Engineer: The target is nucleoside diphosphate kinase B.

Target sequence: LSGVQERTLIAVKPDGVQRRLVGQIIQRFEQRGFKLVGLKMVQVSEDLLSQHYGQLRTKPFYPSLLHYMTSGPVVAMVWEGHNVVQTSRSMVGHTNPAEARAGTVRGDFSIHVSRNVVHASDSQEGAQREIQLWFQGKELLNWDCCDQSITCEV

Starting minibinder: MSERIEELLHRLEDAADEGDEEAFREILQELLREIESDDADDDEYEILMDIIAAFEAALEERARRR

The two are predicted to dock like this:
């Protein structure tokens, strides 16, 4: 995985989908110049969540977490671009919405102390693992952005 | 995850189960301060926020069913 092919997982959580924030989040990533290479709406399974959360599945709070994350569909996306993992985390903002700055997804759209609306992979290694967990290879597309060549040459 | 954060999560869940909105809010504020002072990495922080959101959702569902 070269630096020019860096990818990250972005997931709009059930409350973000209910609030119809999917389009606004997509728009921000496209305006930043990232390439969308996978997109689907999913009703997340318990098996997917157990792999995503790992050892937390044995904790007393896990049934509540499972109920919350399966309460409605999630929109999962894979974005590609230079330094997209770190940049996307900056774009979504501080994980605690009360600390997130205006101009970030969480700062602009979170309305509850705990509802931070979106998940973004935290590292290149984490992104690789999460993309493989959430997407099949056939659900990811390799395509070329023609405007990258035009803007970079001039 | 520290023992103090796990204890506060336990107390927060109990408040949600009891429908005690005032206790829930007070425990949540203490938990958020503890998360910040514990210097949790970004991945742990997001997991903690998901857990908190799950308890808040349970509290809200209980309020709607009355």
């Amino acid at each position: 995985l070269s630096g020019v092919q860096e990818r990250t997982l972005i997931a709009v959580k059930p409350d973000g989908v209910q609030r119809r924030l999917v389009g606004q989040i997509i728009q921000r990533f496209e305006q930043r110049g990232f390439k969308l290479v996978g997109l689907k709406m999913v009703q997340v399974s318990e098996d997917l969540l157990s792999q995503h959360y790992g050892q937390l599945r044995t904790k007393p709070f896990y049934p509540s977490l499972l109920h919350y994350m399966t309460s409605g569909p999630v929109v999962a996306m894979v974005w590609e671009g230079h330094n997209v993992v770190q940049t996307s985390r900056s774009m979504v903002g501080h994980t605690n919405p009360a600390e997130a700055r205006a101009g970030t997804v969480r700062g602009d759209f979170s309305i509850h102390v705990s509802r931070n609306v979106v998940h973004a992979s935290d590292s290149q290694e984490g992104a690789q693992r999460e993309i493989q967990l959430w997407f099949q290879g056939k659900e990811l597309l390799n395509w070329d952005c023609c405007d990258q060549s035009i803007t970079c040459e001039v | 995850m520290s023992e103090r954060i796990e204890e506060l999560l336990h107390r927060l869940e109990d408040a949600a189960d009891e429908g005690d909105e005032e206790a829930f809010r007070e425990i949540l504020q203490e938990l958020l301060r503890e998360i910040e002072s514990d210097d949790a990495d970004d991945d742990e922080y997001e997991i903690l926020m998901d857990i908190i959101a799950a308890f808040e959702a349970a509290l809200e569902e209980r309020a709607r069913r009355r």

Analyst: However plausible, the structures and binding effects here are computed, not measured.

Engineer: Is the D43A/E46D variant predicted to bind more strongly or weakly than the starting design, our reference?

Analyst: Neither, about on par. Binder position 43 sheds a negative charge near target D122, but binder D46 now sits near that same acid. It also exchanges glutamate's links to target K13, R106 and H119 for a salt bridge to R89 and a hydrogen bond to T95. Only improvements carry forward, so the reference stays.

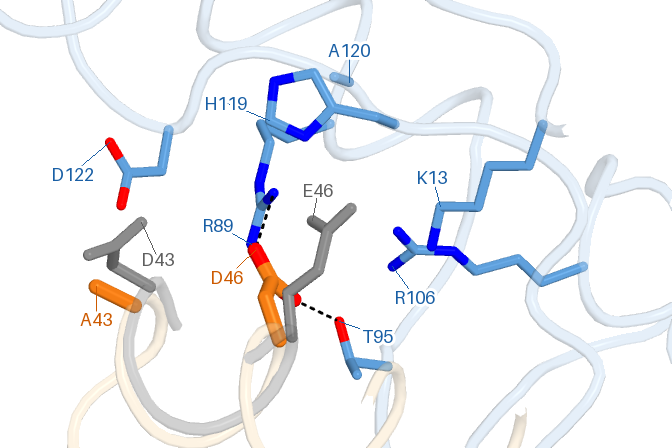
D43A/E46D near target K13, R89, R106 and D122, with old side chains gray, new ones orange and target residues blue. Throughout, dashed lines are the polar contacts of just the one model drawn; a bond that most other predictions lack is treated as absent in the text.

Engineer: What does E46D alone do to affinity?

Analyst: The prediction leaves it about unchanged. The shorter acid makes the same exchange of partners, while binder D42 loses its bridge to target R89. Either acid seems acceptable among these basic residues, and D43A apparently adds little.

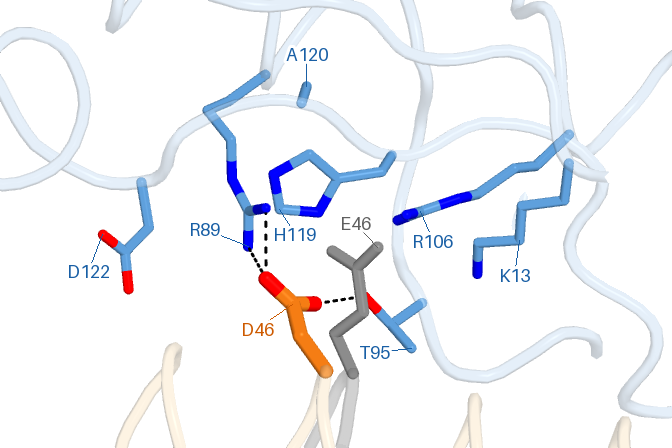
E46D among target K13, R89, T95, R106 and H119.

Engineer: True or false: E46I/A53V binds less well than the reference.

Analyst: True, far less well in the prediction. Binder E46 originally bridges target K13 and R106, and binder A53 rests against target Y68 and S114. The variant cannot be placed reliably, so its contacts are unknown. Lost charge pairing or crowding by valine could contribute, but neither substitution is isolated.

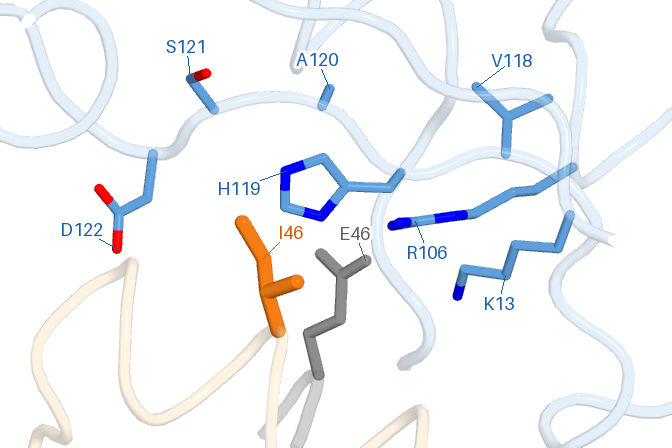
E46I beside target K13, R106 and H119.

Engineer: Is I52K a stronger or weaker binder?

Analyst: Weaker, as modelled. Binder I52 lies against target S114, whereas lysine only grazes target N116. Binder A53 and E56 also lose contacts with S114, suggesting that the compact, branched isoleucine helps seat this part of helix 3.

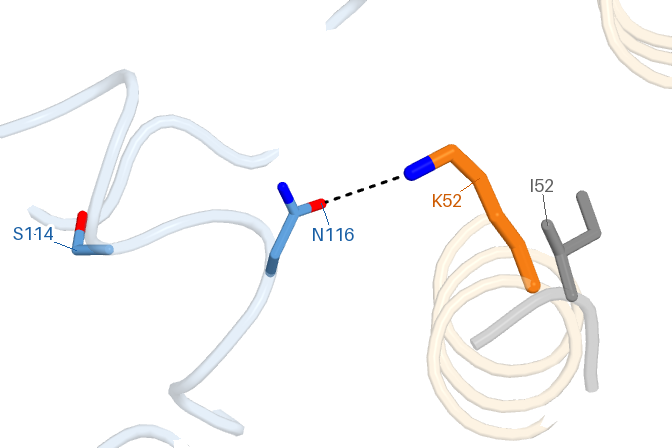
I52K with target S114 and N116.

Engineer: What does I52Y do to affinity?

Analyst: It reduces predicted affinity. Tyrosine finds no lasting partner, binder A53 leaves target S114, and binder Y45 loses its hydrogen bond to target N96. Neither a large ring nor a long charged chain seems to reproduce isoleucine's fit.

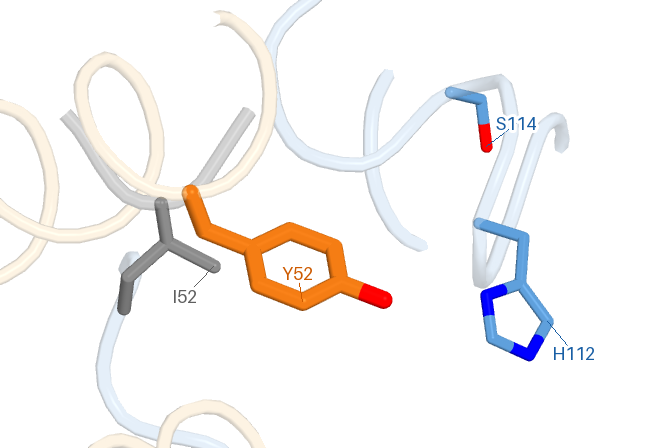
I52Y near target H112 and S114.

Engineer: True or false: L28S weakens binding.

Analyst: False; it is expected to bind about as well. On binder helix 2, serine gives up leucine's hydrophobic contact with target V113, while binder M49 gains contacts with target N96 and P97. The leucine contact appears dispensable.

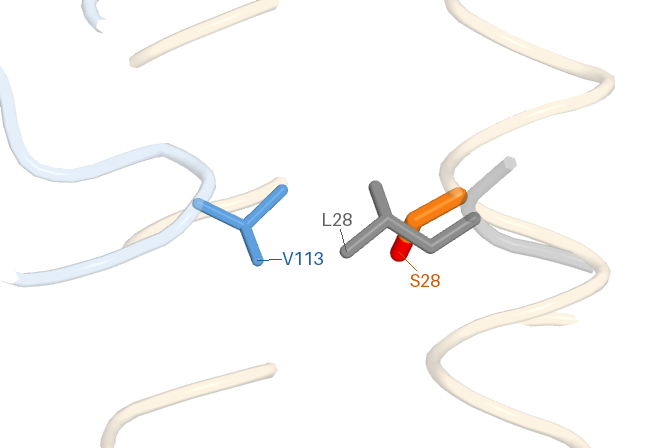
L28S beside target V113.

Engineer: Is E13D stronger or weaker than the reference?

Analyst: Neither, by prediction. On binder helix 1, glutamate only brushes target P60, F61 and S64, and aspartate brushes just S64, so there is probably little to lose. Binder I52 also slips off target S114, suggesting that this contact alone does not explain the I52 results.

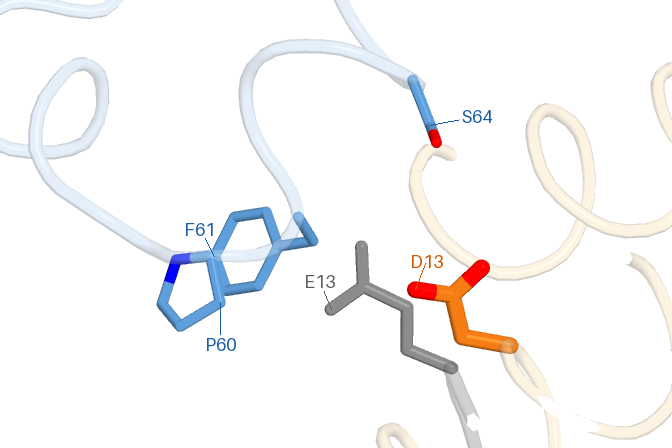
E13D near target P60, F61 and S64.

Engineer: How does Y45H affect affinity?

Analyst: Computed affinity holds level. Binder Y45 leans on target T95 and N96 and hydrogen-bonds to the latter, while the smaller histidine hardly reaches T95. New contacts from binder M49 to target N96 and binder A53 to target R115 may compensate.

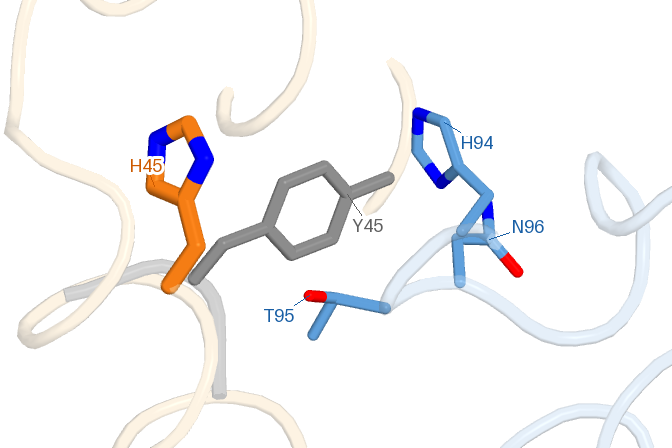
Y45H alongside target H94, T95 and N96.

Engineer: True or false: Y45H/E46K binds less well than the reference.

Analyst: True, predicted binding falls. Binder H45 has no stable partner, and K46 replaces the links to target K13, R106 and H119 with a hydrogen bond to the A120 backbone. Since Y45H alone is tolerated, the likely cause is putting a positive charge among positive target residues.

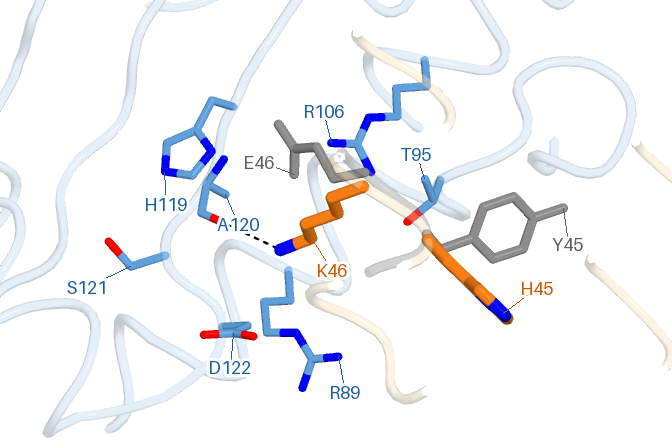
Y45H/E46K with target R89, T95, R106 and A120.

Engineer: Is Y45H/M49N a stronger or weaker binder?

Analyst: Neither; it is predicted to be on par. Binder H45 meets target N96 and P97. Where methionine touches target T95 and S114, binder N49 hydrogen-bonds to target R101 and the T95 backbone and contacts P97 and N116. Binder E46 loses its bridge to target R106, perhaps offsetting these gains.

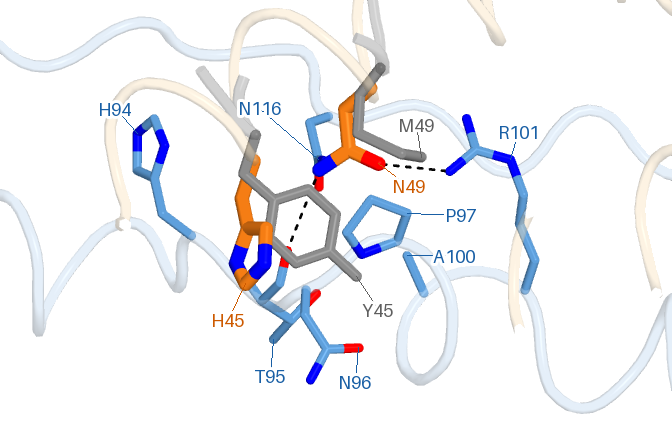
Y45H/M49N among target T95, N96, P97, R101 and N116.

Engineer: What does M1P/I51F do to affinity?

Analyst: It lowers modelled affinity. Proline removes binder M1's faint contact with target F61. Binder F51 keeps isoleucine's contact with F61 and adds target L65. These contacts do not explain the decline, and neither substitution can be blamed alone.

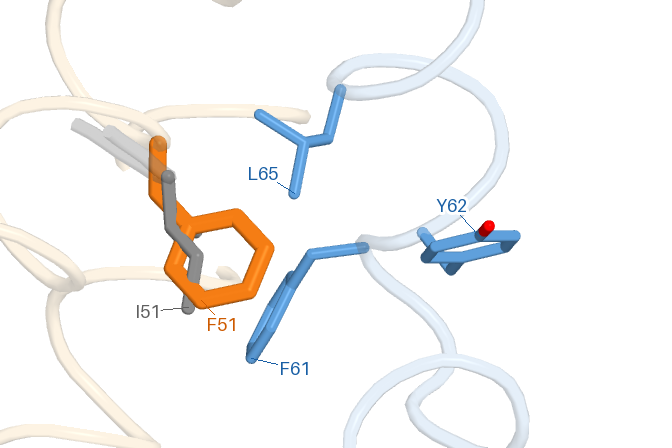
I51F beside target F61, Y62 and L65.

Engineer: True or false: E60D weakens binding.

Analyst: False; expected binding is much the same. Both acids at binder position 60 form a salt bridge with target R115, whose flexible side chain probably accommodates the shorter reach.

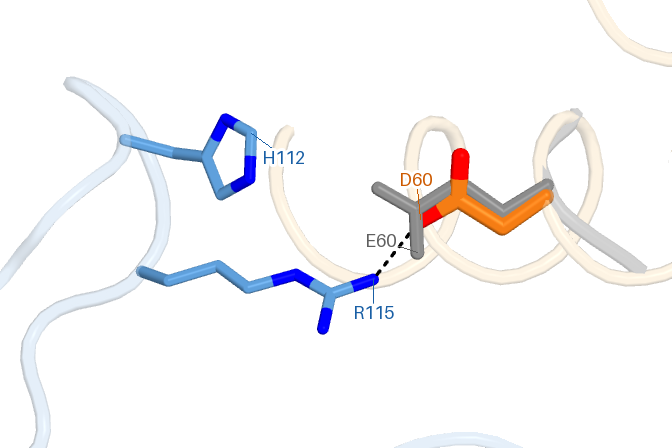
E60D near target H112 and R115.

Engineer: Is A57F stronger or weaker than the reference?

Analyst: Stronger, in the prediction. Binder A57 scarcely reaches target Y68 and R115, but phenylalanine lies against H67, Y68 and S71 on a target helix. The ring plausibly covers a partly aromatic surface that a methyl group leaves open. Binder A54 also gains target L65, and binder E61 gains target H67, although binder Y45 leaves target N96. A57F becomes the reference.

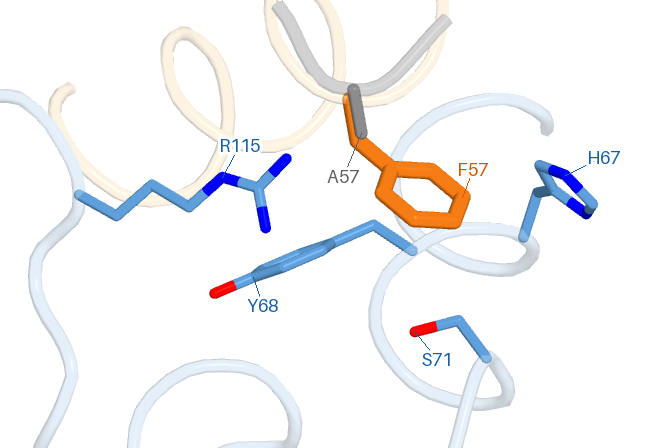
A57F with target H67, Y68, S71 and R115.

Engineer: What does adding E56D do to affinity?

Analyst: It leaves predicted affinity about level. The shorter acid loses the hydrogen bond to target S114 and only skims H112, and binder E6 loses its bridge to target K59. Neither link appears essential.

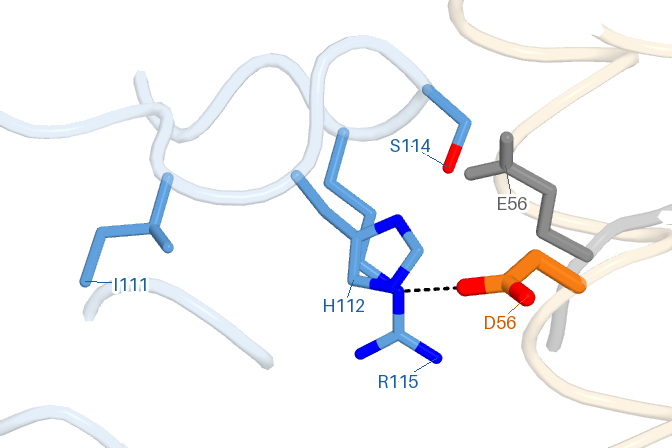
E56D near target H112, S114 and R115.

Engineer: True or false: E13D/I51F binds less well than the reference.

Analyst: False; it is predicted to bind better. Binder D13 keeps the hydrogen bond to target S64 that glutamate makes in this reference, and adds contact with target F61. Binder F51 extends from F61 to target L56 and L65, plausibly filling that hydrophobic patch more fully. Neither substitution is isolated alongside A57F, and their earlier outcomes suggest that context matters. Both join the reference.

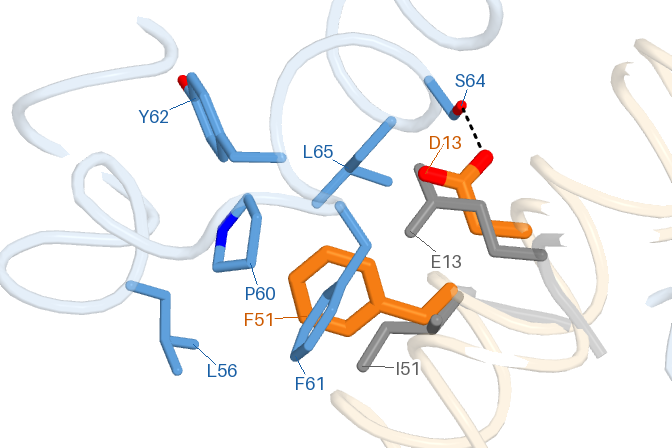
E13D/I51F among target L56, F61, S64 and L65.

Engineer: Is L28R/E56D a stronger or weaker binder?

Analyst: Neither, as computed, though the binder shifts on the target. Binder position 28 has no persistent contact as either leucine or arginine, and D56 gives up glutamate's hold on target S114, again without evident cost.

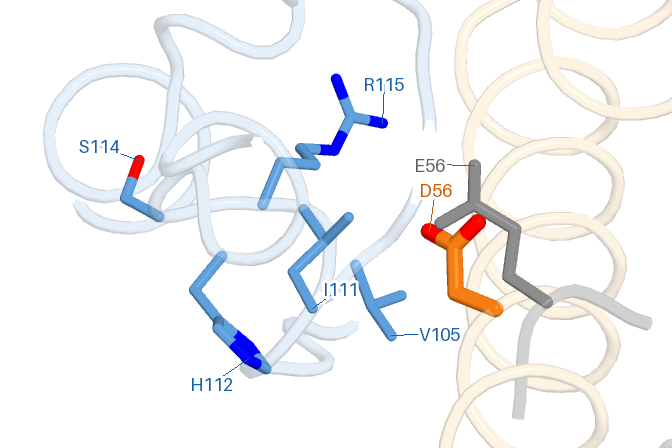
E56D with target I111, H112, S114 and R115.

Engineer: How does A53D affect affinity?

Analyst: Predicted affinity hardly moves. Binder D53 keeps alanine's contact with target Y68, bridges to K13, touches R115 and N116, and hydrogen-bonds to the N116 backbone. The cost of stripping water from a charge may cancel the benefit, and binder I47 loses contact with target L56.

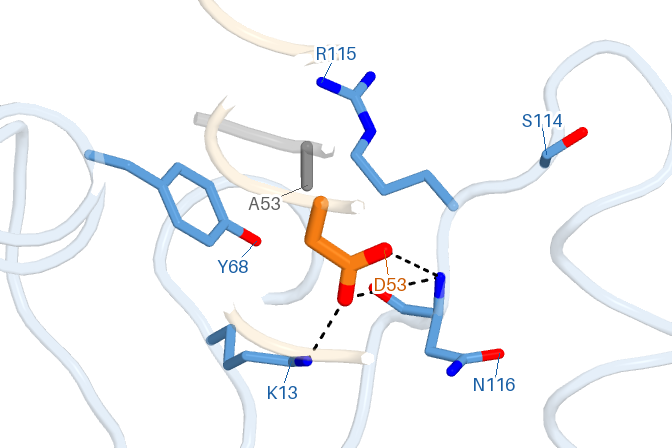
A53D among target K13, Y68, R115 and N116.

Engineer: True or false: D42E weakens binding.

Analyst: False; modelled binding is about equal. Either acid at binder position 42 pairs with target R89, so the extra length seems unimportant.

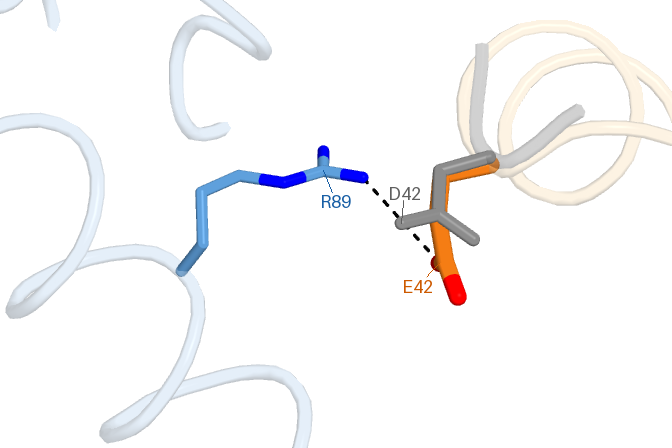
D42E beside target R89.

Engineer: Which design is best overall?

Analyst: E13D/I51F/A57F, predicted to bind far better than the start, with a confidently modelled interface.

Final sequence: MSERIEELLHRLDDAADEGDEEAFREILQELLREIESDDADDDEYEILMDFIAAFEFALEERARRR

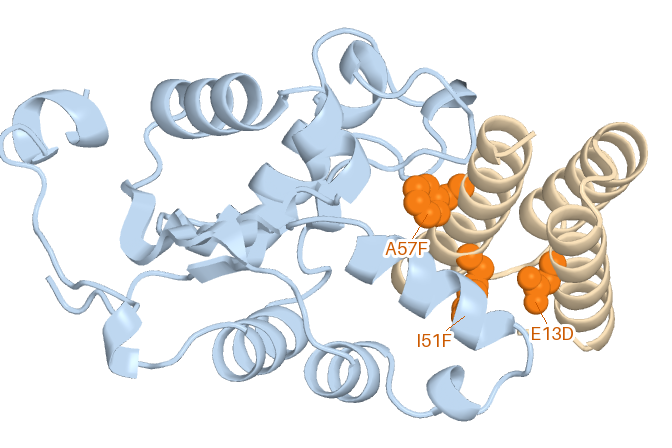
The final complex, with the target pale blue, the binder pale orange and the E13D/I51F/A57F side chains as orange spheres.

Engineer: What does this target want from a binder?

Analyst: The predictions favor aromatic and hydrophobic coverage of its helical surface, mostly from binder helix 3. Binder F57 against target H67, Y68 and S71 has the clearest support. Binder F51 against target L56, F61 and L65 is favored in combination with binder D13 and F57.

They also favor an acid at binder position 46, facing target K13, R89 and R106, and isoleucine at binder position 52. Binder D42, D50 and E60 supply further salt bridges, with either acid tolerated at 42 and 60; position 50 is untested.

The predictions argue against a positive charge at binder position 46, lysine or tyrosine at 52, and the pairs E46I/A53V and M1P/I51F. Binder positions 28, 45 and 56 tolerate the substitutions tried, while extra polar contacts at 49 or 53 bring no clear predicted gain.